# Pairing a minibinder with a caspase p20 domain

How does a small protein hold on to a site that offers both polar backbone groups and greasy side chains? The backbone needs hydrogen-bond partners in register, while the side chains need cover from water without being crowded. That is the problem posed by this caspase family p20 domain-containing protein from Pseudocrenilabrinae. The structures here are computed, so read every effect on binding as a prediction and never as a measurement.

Target sequence: MLPTEKELDRLRKEFVSRVSQKNLKQLLEALVTDGILNVTEESISKRVALLITNKTFDGYSTRHGAEKDEYEMHCMLADLGYDVVKCRNLTVKEIEEALQKFSKHPHLVHTDSVFVVIMSHGSLQGVCGTDCKPFEIENIYKSLNTQNCPALHNKPKVIIIQACRGGDFHSFIPEICLSFNATGHAALRGI

Starting binder, 64 residues: MFDAEKIAELVKKYLNISEFYEASLDEDDDGNPFVTFKFKDKNGNKIKVKISGEGLFIIFEFLF

Here is the predicted structure of the unmutated complex.
């Protein structure tokens, strides 16, 4: 089931309230206080984020209001100090290419954190490209893990998925993950 | 290096999440273990915190 214009507007407003600039800033400040986020003048100046916004699909309904969502998200990220790389209307292959290109961004080795935001229709295994094919959420994690993006090792990666689908857990649900340093948690490896 | 339980509590506190309901240990496609904490807010939105040796991801999932 695809959302109506009114449902999309309500979800956008709820989304903004959950990830408002104030709440994200407070979380980042808490991560600094606990030593999880190591902030310097250089790391702030090198903050980059990836923002992917899909509006028009080859087979699904248009996500009306997507430009407003993009603008508001861009403003929030910029106010947090992130230089935003924006991509619009990407197929699955283009999402893969954008993530691979982002994972090689020259600022990543200097920054303290990243945001990756994807706003699209949902699928069984993740999000849809504009070609209405599924892009697995696991591939987002792989693009940014230490093996494929060593510059982000031990750095917070905040991933925000806004995905439209036709229901609850019977439908495709975008999966979100946070990576964790396994050497800090021996129970994860049976040690 | 990340303390998974401390990070989950910070996420819960600052993102106004009313319900913690699950923790699990899983593997990614490369066989690296990770811990997932699942939260639900009062509106039924779900947030997952996955922590592994590959770093920290904090993720928001909005159901439509």
């Amino acid at each position: 089931m695809l959302p109506t214009e009114k449902e999309l507007d309500r979800l956008r407003k709820e989304f903004v309230s959950r990830v408002s600039q104030k709440n994200l800033k407070q979380l980042l400040e808490a991560l600094v206080t606990d030593g999880i986020l190591n902030v310097t003048e250089e790391s702030i100046s090198k903050r980059v984020a990836l923002l992917i916004t899909n509006k028009t699909f080859d087979g699904y309904s248009t996500r009306h209001g997507a430009e407003k969502d993009e603008y508001e998200m861009h403003c929030m990220l910029a106010d947090l100090g992130y230089d935003v790389v924006k991509c619009r209307n990407l197929t699955v292959k283009e999402i893969e290419e954008a993530l691979q290109k982002f994972s090689k961004h020259p600022h990543l080795v200097h920054t303290d954190s990243v945001f990756v935001v994807i706003m699209s229709h949902g699928s069984l295994q993740g999000v849809c490209g504009t070609d209405c094919k599924p892009f697995e959420i696991e591939n987002i994690y792989k693009s940014l893990n230490t093996q494929n993006c060593p510059a982000l090792h031990n750095k917070p990666k905040v991933i925000i998925i806004q995905a439209c689908r036709g229901g609850d857990f019977h439908s495709f649900i975008p999966e979100i993950c946070l990576s964790f340093n396994a050497t800090g948690h021996a129970a994860l490896r049976g040690i | 290096m990340f303390d998974a339980e401390k990070i989950a509590e910070l996420v819960k506190k600052y993102l106004n999440i009313s319900e913690f309901y699950e923790a699990s240990l899983d593997e990614d496609d490369d066989g690296n273990p990770f811990v997932t904490f699942k939260f639900k807010d009062k509106n039924g939105n779900k947030i997952k915190v996955k922590i592994s040796g590959e770093g920290l991801f904090i993720i928001f999932e909005f159901l439509f």

The binder's fourth strand, which we will call the pairing strand, hydrogen-bonds to the target's backbone at K157, I159 and I161. Its first helix lies against target N23, Q26, L27, A30 and D34. Each variant is built on, and compared with, the reference: the best design so far. Mutations always refer to binder residues.

## The pairing strand and the first helix

What happens with K46->I and L63->Y together? K46, in the third strand, has no steady target contact, and L63 only grazes target R165.

The pair is expected to help and becomes the reference. I46 still makes no steady contact, but Y63 rests against target A163, and in a shifted pose binder F64 gains a backbone hydrogen bond to target R165. The ring may help secure the strand's tip, though neither mutation is tested alone.

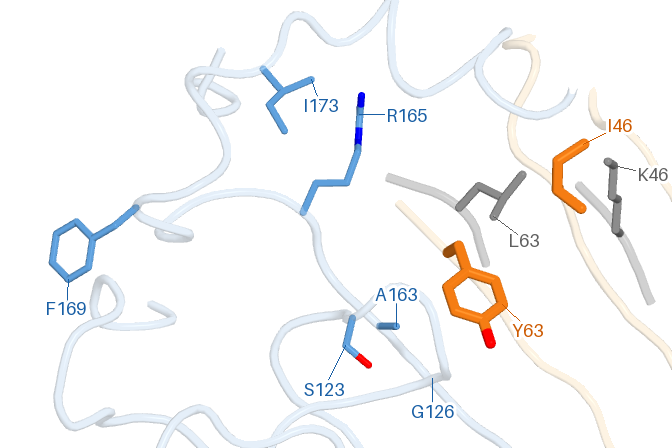
L63->Y and K46->I near target A163 and R165, with old side chains gray, new ones orange and target residues blue. In every panel, a dashed line is a polar contact in that particular model; some don't hold up in repeat predictions, and the text doesn't count them.

Binder E61 lies against target I137 and I161. What does reversing its charge with E61->K do?

The predicted loss is large, and the model finds no placement it can trust. Perhaps a positive charge is poorly tolerated beside these isoleucines, but without a reliable structure that remains an inference.

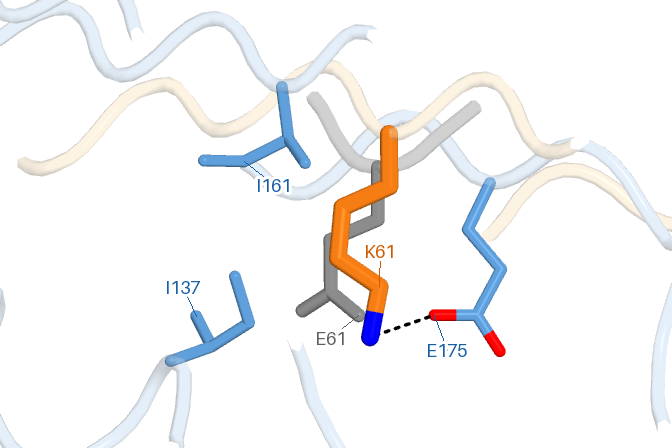
E61->K with target I137, I161 and E175.

How about V11->E with Y63->F, where V11 brushes target L27 from the helix and Y63 meets target A163?

This variant is less likely to bind, by the model, and its position on the target is uncertain. A charge beside a leucine could be costly, as could losing the tyrosine hydroxyl; we cannot separate the two.

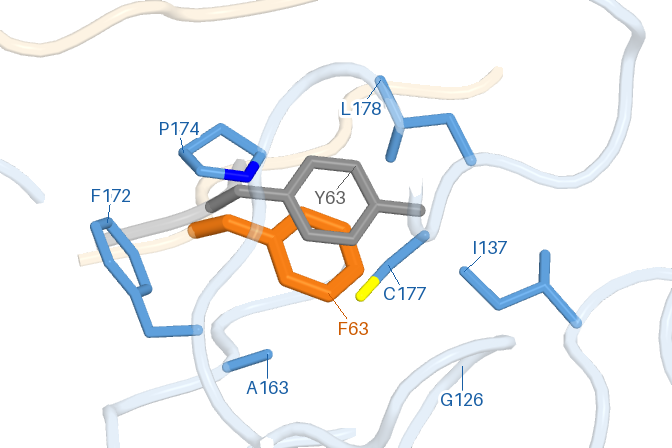
Y63->F with target G126, A163, F172 and P174.

Binder Y14 covers target Q26 and A30, and E61 sits on target I137 and I161. What if both become arginine, Y14->R and E61->R?

The change is expected to hurt badly, again leaving no dependable pose. That fits a dislike of positive charge at 61, although removing the helix's aromatic ring may contribute too.

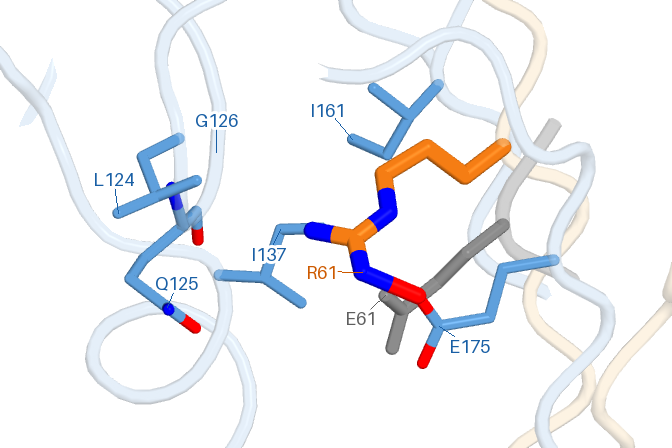
E61->R with target I137, I161 and E175.

What does E61->V do, putting a small hydrocarbon in place of the acid beside those same isoleucines?

Predicted binding is about the same, so the reference stands. Valine keeps contact with both target I137 and I161 as the pose shifts. The negative charge therefore seems dispensable; glutamate may serve here mainly through its carbon stem.

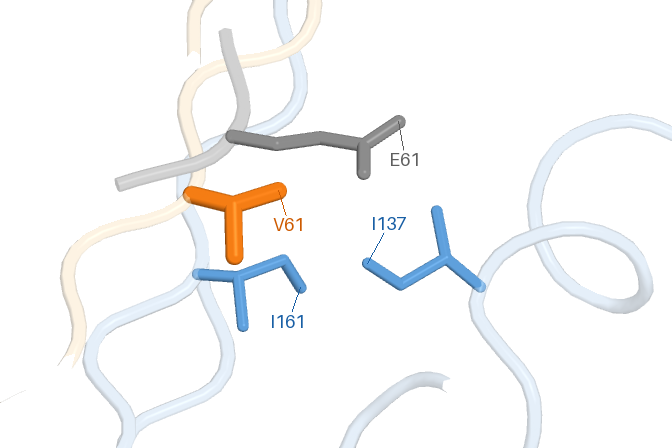
E61->V with target I137 and I161.

Binder F57 touches target Y141, L144, N145 and K157, while Y63 touches target A163. Would you trade both rings for isoleucine, F57->I and Y63->I?

The model predicts a loss. I57 keeps target Y141 and K157 and reaches I159, but leaves L144 and N145; I63 moves from target A163 to I173. Smaller side chains may cover these surfaces less well, though this pair cannot tell us which position matters.

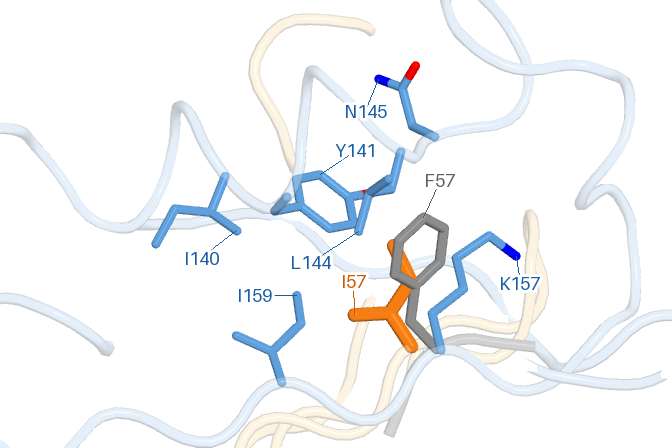
F57->I with target Y141, L144, N145, K157 and I159.

Binder F64 lies against target L11, F15 and Q162, and its backbone bonds to target A163 and R165. What follows from F64->H plus E61->N, the latter beside target I137 and I161?

Weaker binding is predicted, with no reliable pose to inspect. Both new side chains are polar and replace residues with hydrophobic neighbours, so either could be responsible.

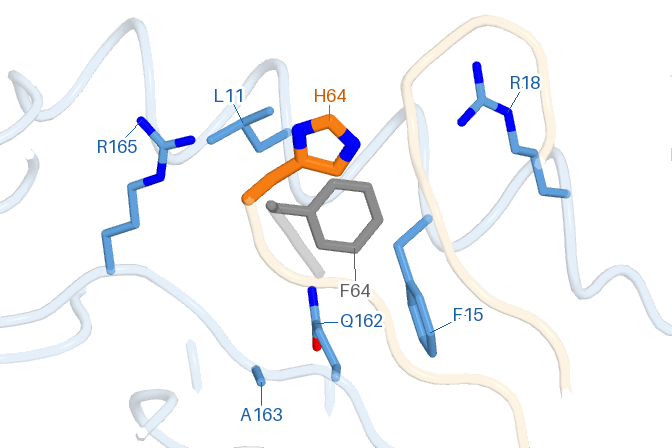
F64->H with target L11, F15, Q162, A163 and R165.

## The loops and the body of the sheet

Consider N16->G and D41->F. Binder N16 skims target R18, while D41 touches that arginine and sits near the like charge of target E14. How does the pair fare?

There is little predicted change, and neither mutation is kept. G16 makes a backbone hydrogen bond to target R18, and F41 lies against the same residue. These contacts, and removal of the charge repulsion, apparently bring no net benefit.

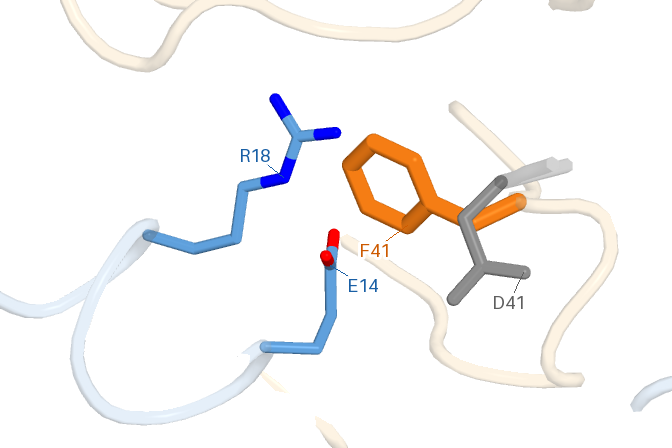
D41->F with target E14 and R18.

Binder F60 presses against target V158 and I160, with backbone bonds to target I159 and I161. What should we expect from F60->L?

This is a large predicted gain, and the variant becomes the reference. L60 keeps the backbone bonds, although its side chain makes no steady contact here. Elsewhere, binder L56 reaches target I36, binder L15 gains a backbone bond to target R18, and binder K6 loses contact with target D34. The contacts alone do not explain so large an effect; possibly the ring is too bulky for the binder to settle comfortably.

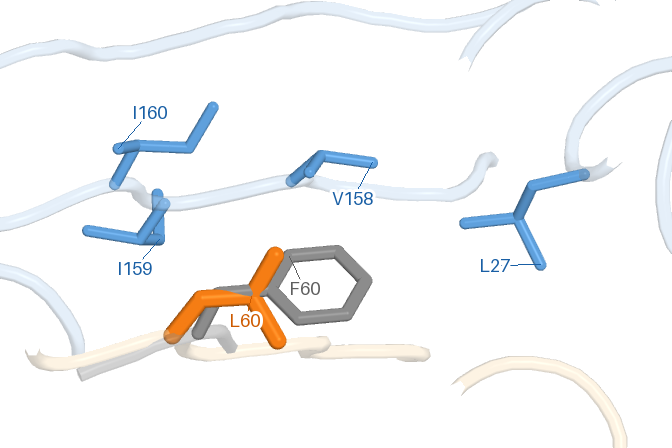
F60->L with target L27, V158, I159 and I160.

At the strand's entrance, G55 makes a backbone bond to target K157. L56 also bonds there and touches target I36, N154, K155 and P156. What about two charged residues, G55->E and L56->K?

Together they are expected to help, and both are carried forward. The backbone bonds survive. E55 now lies against target Y141, N145 and T146, hydrogen-bonding to T146 and its backbone. K56 gives up target I36 but hydrogen-bonds to N154 and its backbone. Long side chains with polar tips seem suited to this polar rim, though the credit belongs to the pair.

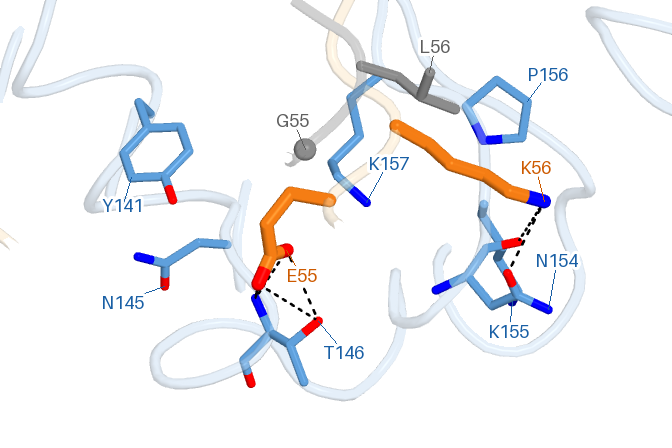
G55->E and L56->K with target N145, T146, N154, P156 and K157.

On this reference, F57 touches target Y141, L144, N145, K157 and I159, and binder D26 has only a glancing contact with target A182 and T183. What do D26->S and F57->I do?

Predicted binding holds roughly level, and the reference stays. S26 has no steady contact, and I57 retains only target Y141 and K157. Binder I59 picks up target I137 and Y141, which may compensate.

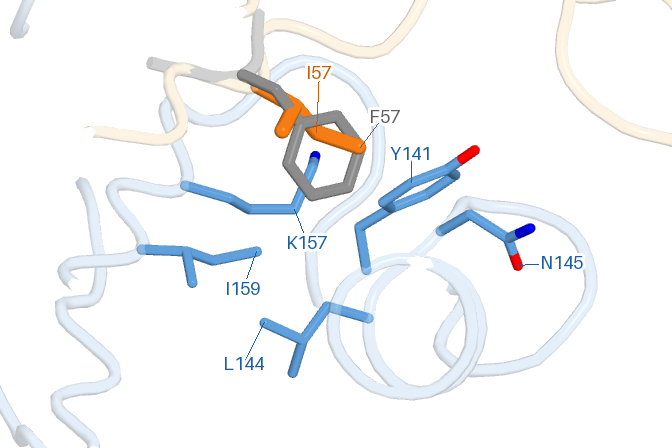
F57->I with target Y141, L144, N145, K157 and I159.

And F57->I by itself, removing the ring from that same patch?

Again the model sees no real difference. I57 touches target Y141 and K157, while binder I59 gains target I137 and binder I46 gains target F180. The ring appears optional here. This points toward Y63->I as the cause of the earlier predicted loss, although that variant had a different reference.

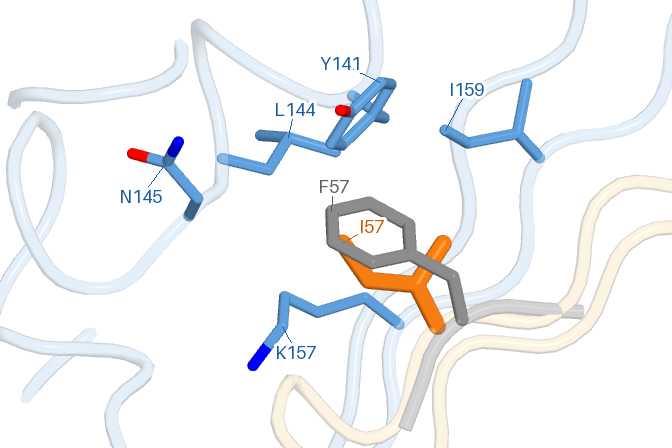
F57->I on its own, with target Y141, L144, N145, K157 and I159.

## The helix and the flanks of the sheet

Binder L15 lies on target N23 and L27, and Y63 now nestles among target G126, A163, F172 and I176. What comes of L15->E with Y63->F?

The variant is much less likely to bind, by the model. E15 turns to target R18, F63 keeps only target A163, and the helix loses its contacts from V11 to target L27 and from Y14 to target A30. Both regions are disturbed. As in the other Y63->F variant, a new glutamate in the helix prevents us from blaming the missing hydroxyl.

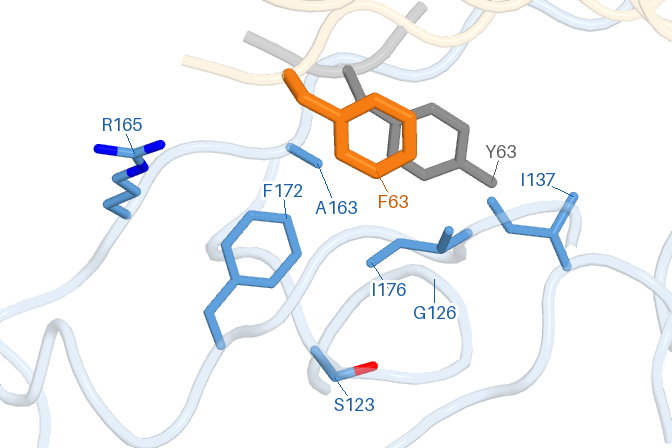
Y63->F with target G126, A163, F172 and I176.

Binder K48, in the third strand, leans on target F180. Does it matter if we keep the charge but change the shape, K48->R?

It is expected to hurt. R48 leaves target F180 and only brushes I173 and E175, while binder N32 loses its hydrogen bond to target Y141. Lysine's slender carbon chain may fit against the ring better than arginine's broad tip allows.

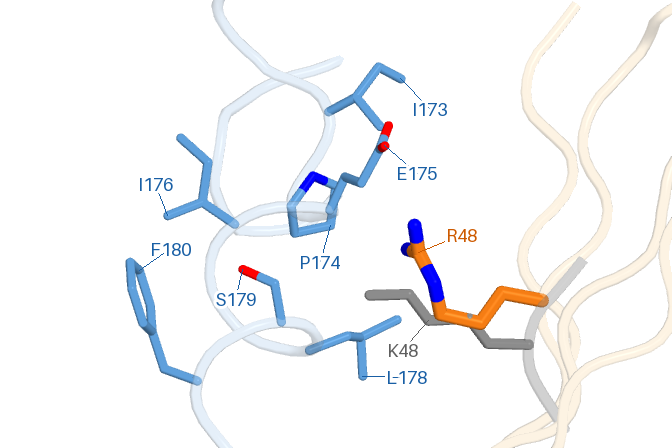
K48->R with target I173, E175 and F180.

What about larger hydrophobic residues, L15->F and D30->M? L15 meets target N23 and L27, while D30, in a loop, is just within reach of target Y141 and N145.

The result is a predicted loss. F15 touches target R18, V19, N23 and L24 and makes a backbone bond to R18, while M30 merely grazes target Q147. Yet both position 15 and binder V11 lose target L27. The ring may displace the helix, though the methionine could share the blame.

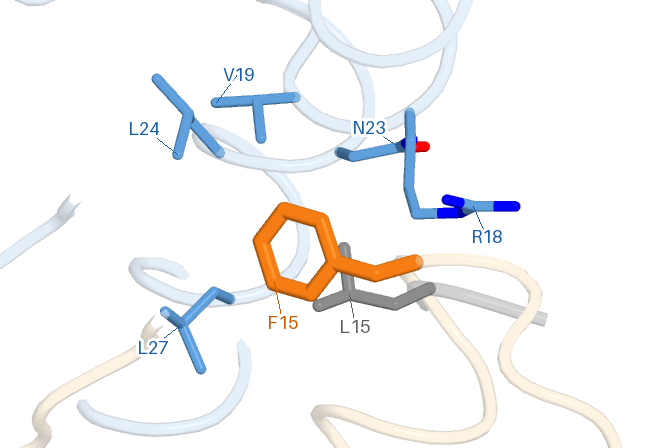
L15->F with target R18, V19, N23, L24 and L27.

## Along the pairing strand

Binder F64 now rests against target Q162, with backbone bonds to target A163 and R165. What does an acid do here, F64->D?

Binding is predicted to weaken. D64 touches target C164 and keeps the bond to A163, but loses both Q162 and the bond to R165. A large nonpolar side chain may hold the terminus in place, which would also fit the histidine variant.

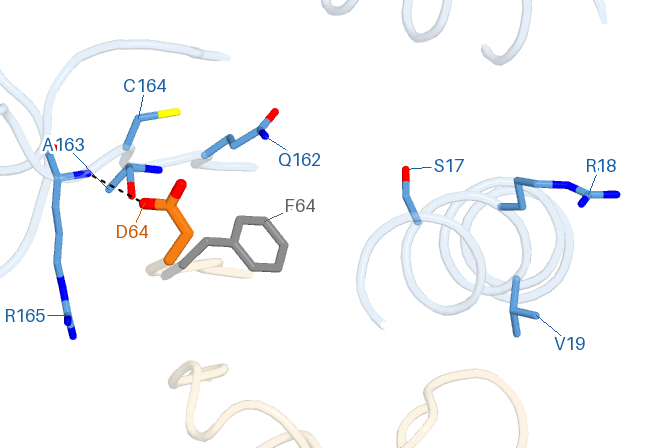
F64->D with target Q162, A163, C164 and R165.

Return to E61, still against target I137 and I161. How does E61->T compare?

It is predicted to be about neutral and is not kept. T61 touches only target I161. Like valine, threonine is uncharged and branches close to the backbone, a shape that suits strands and may explain why both are tolerated.

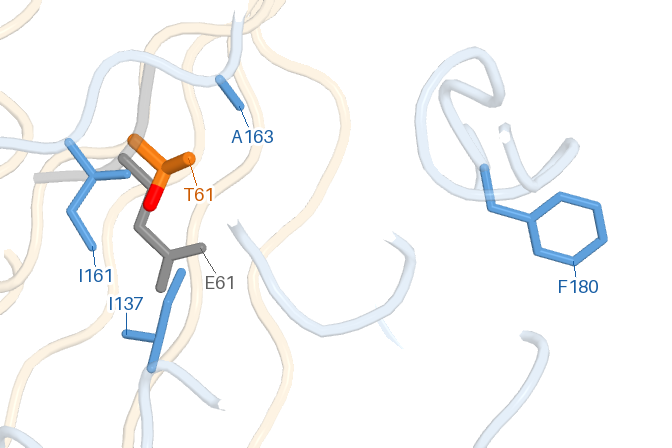
E61->T with target I137, I161, A163 and F180.

Binder K38 lies against target F180, and I59 against target I159. What is the effect of K38->I with I59->S?

This pair is expected to hurt. I38 has no steady contact. S59 still touches target I159 and hydrogen-bonds to Y141, but binder D28 loses its own bond to that tyrosine and sits near the like charge of target E138. The new bond may not repay the lost hydrophobic cover, at either position or both.

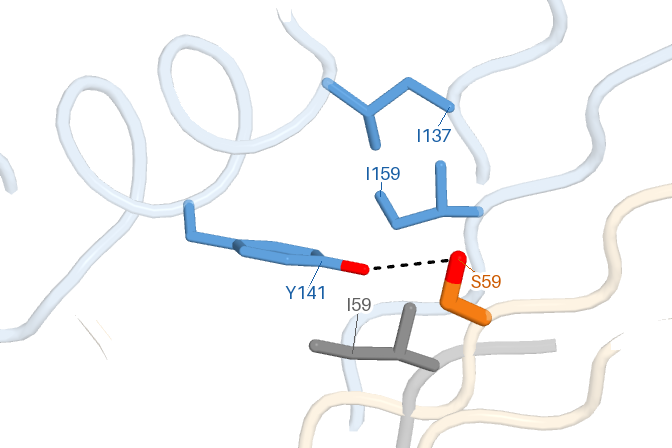
I59->S with target I137, Y141 and I159.

## What this target wants

The best design carries K46->I, G55->E, L56->K, F60->L and L63->Y. It is far more likely to bind than the start, by the model, and its interface is predicted with confidence.

Final binder: MFDAEKIAELVKKYLNISEFYEASLDEDDDGNPFVTFKFKDKNGNIIKVKISGEEKFIILEFYF

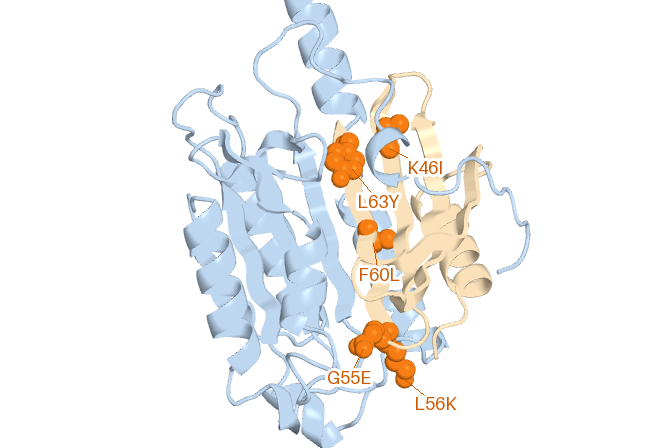
The whole final complex, with the target pale blue, the binder pale orange and side chains that differ from the start as orange spheres.

The predictions favor a binder strand, positions 56 to 64, whose backbone pairs with the target from K157 to R165. At its entrance they favor E55 and K56 together, hydrogen-bonding to target T146 and N154. Position 60, beside target I160, prefers leucine to phenylalanine, the largest predicted gain of any step. Position 57 accepts phenylalanine or isoleucine, and 61 accepts glutamate, valine or threonine. Phenylalanine is favored over aspartate at 64. Tyrosine at 63 and isoleucine at 59 are worth keeping, although they change only alongside other mutations.

Around the strand, the predictions favor K48, and more tentatively K38, against target F180. The helix fares best with V11, Y14 and L15 covering the surface around target L27, again on evidence from paired mutations.

They argue against positive charge at 61, an acid at 64 and arginine at 48. With less certainty, they also argue against charges on the helix's contact face, a ring at 15 and a small polar residue at 59.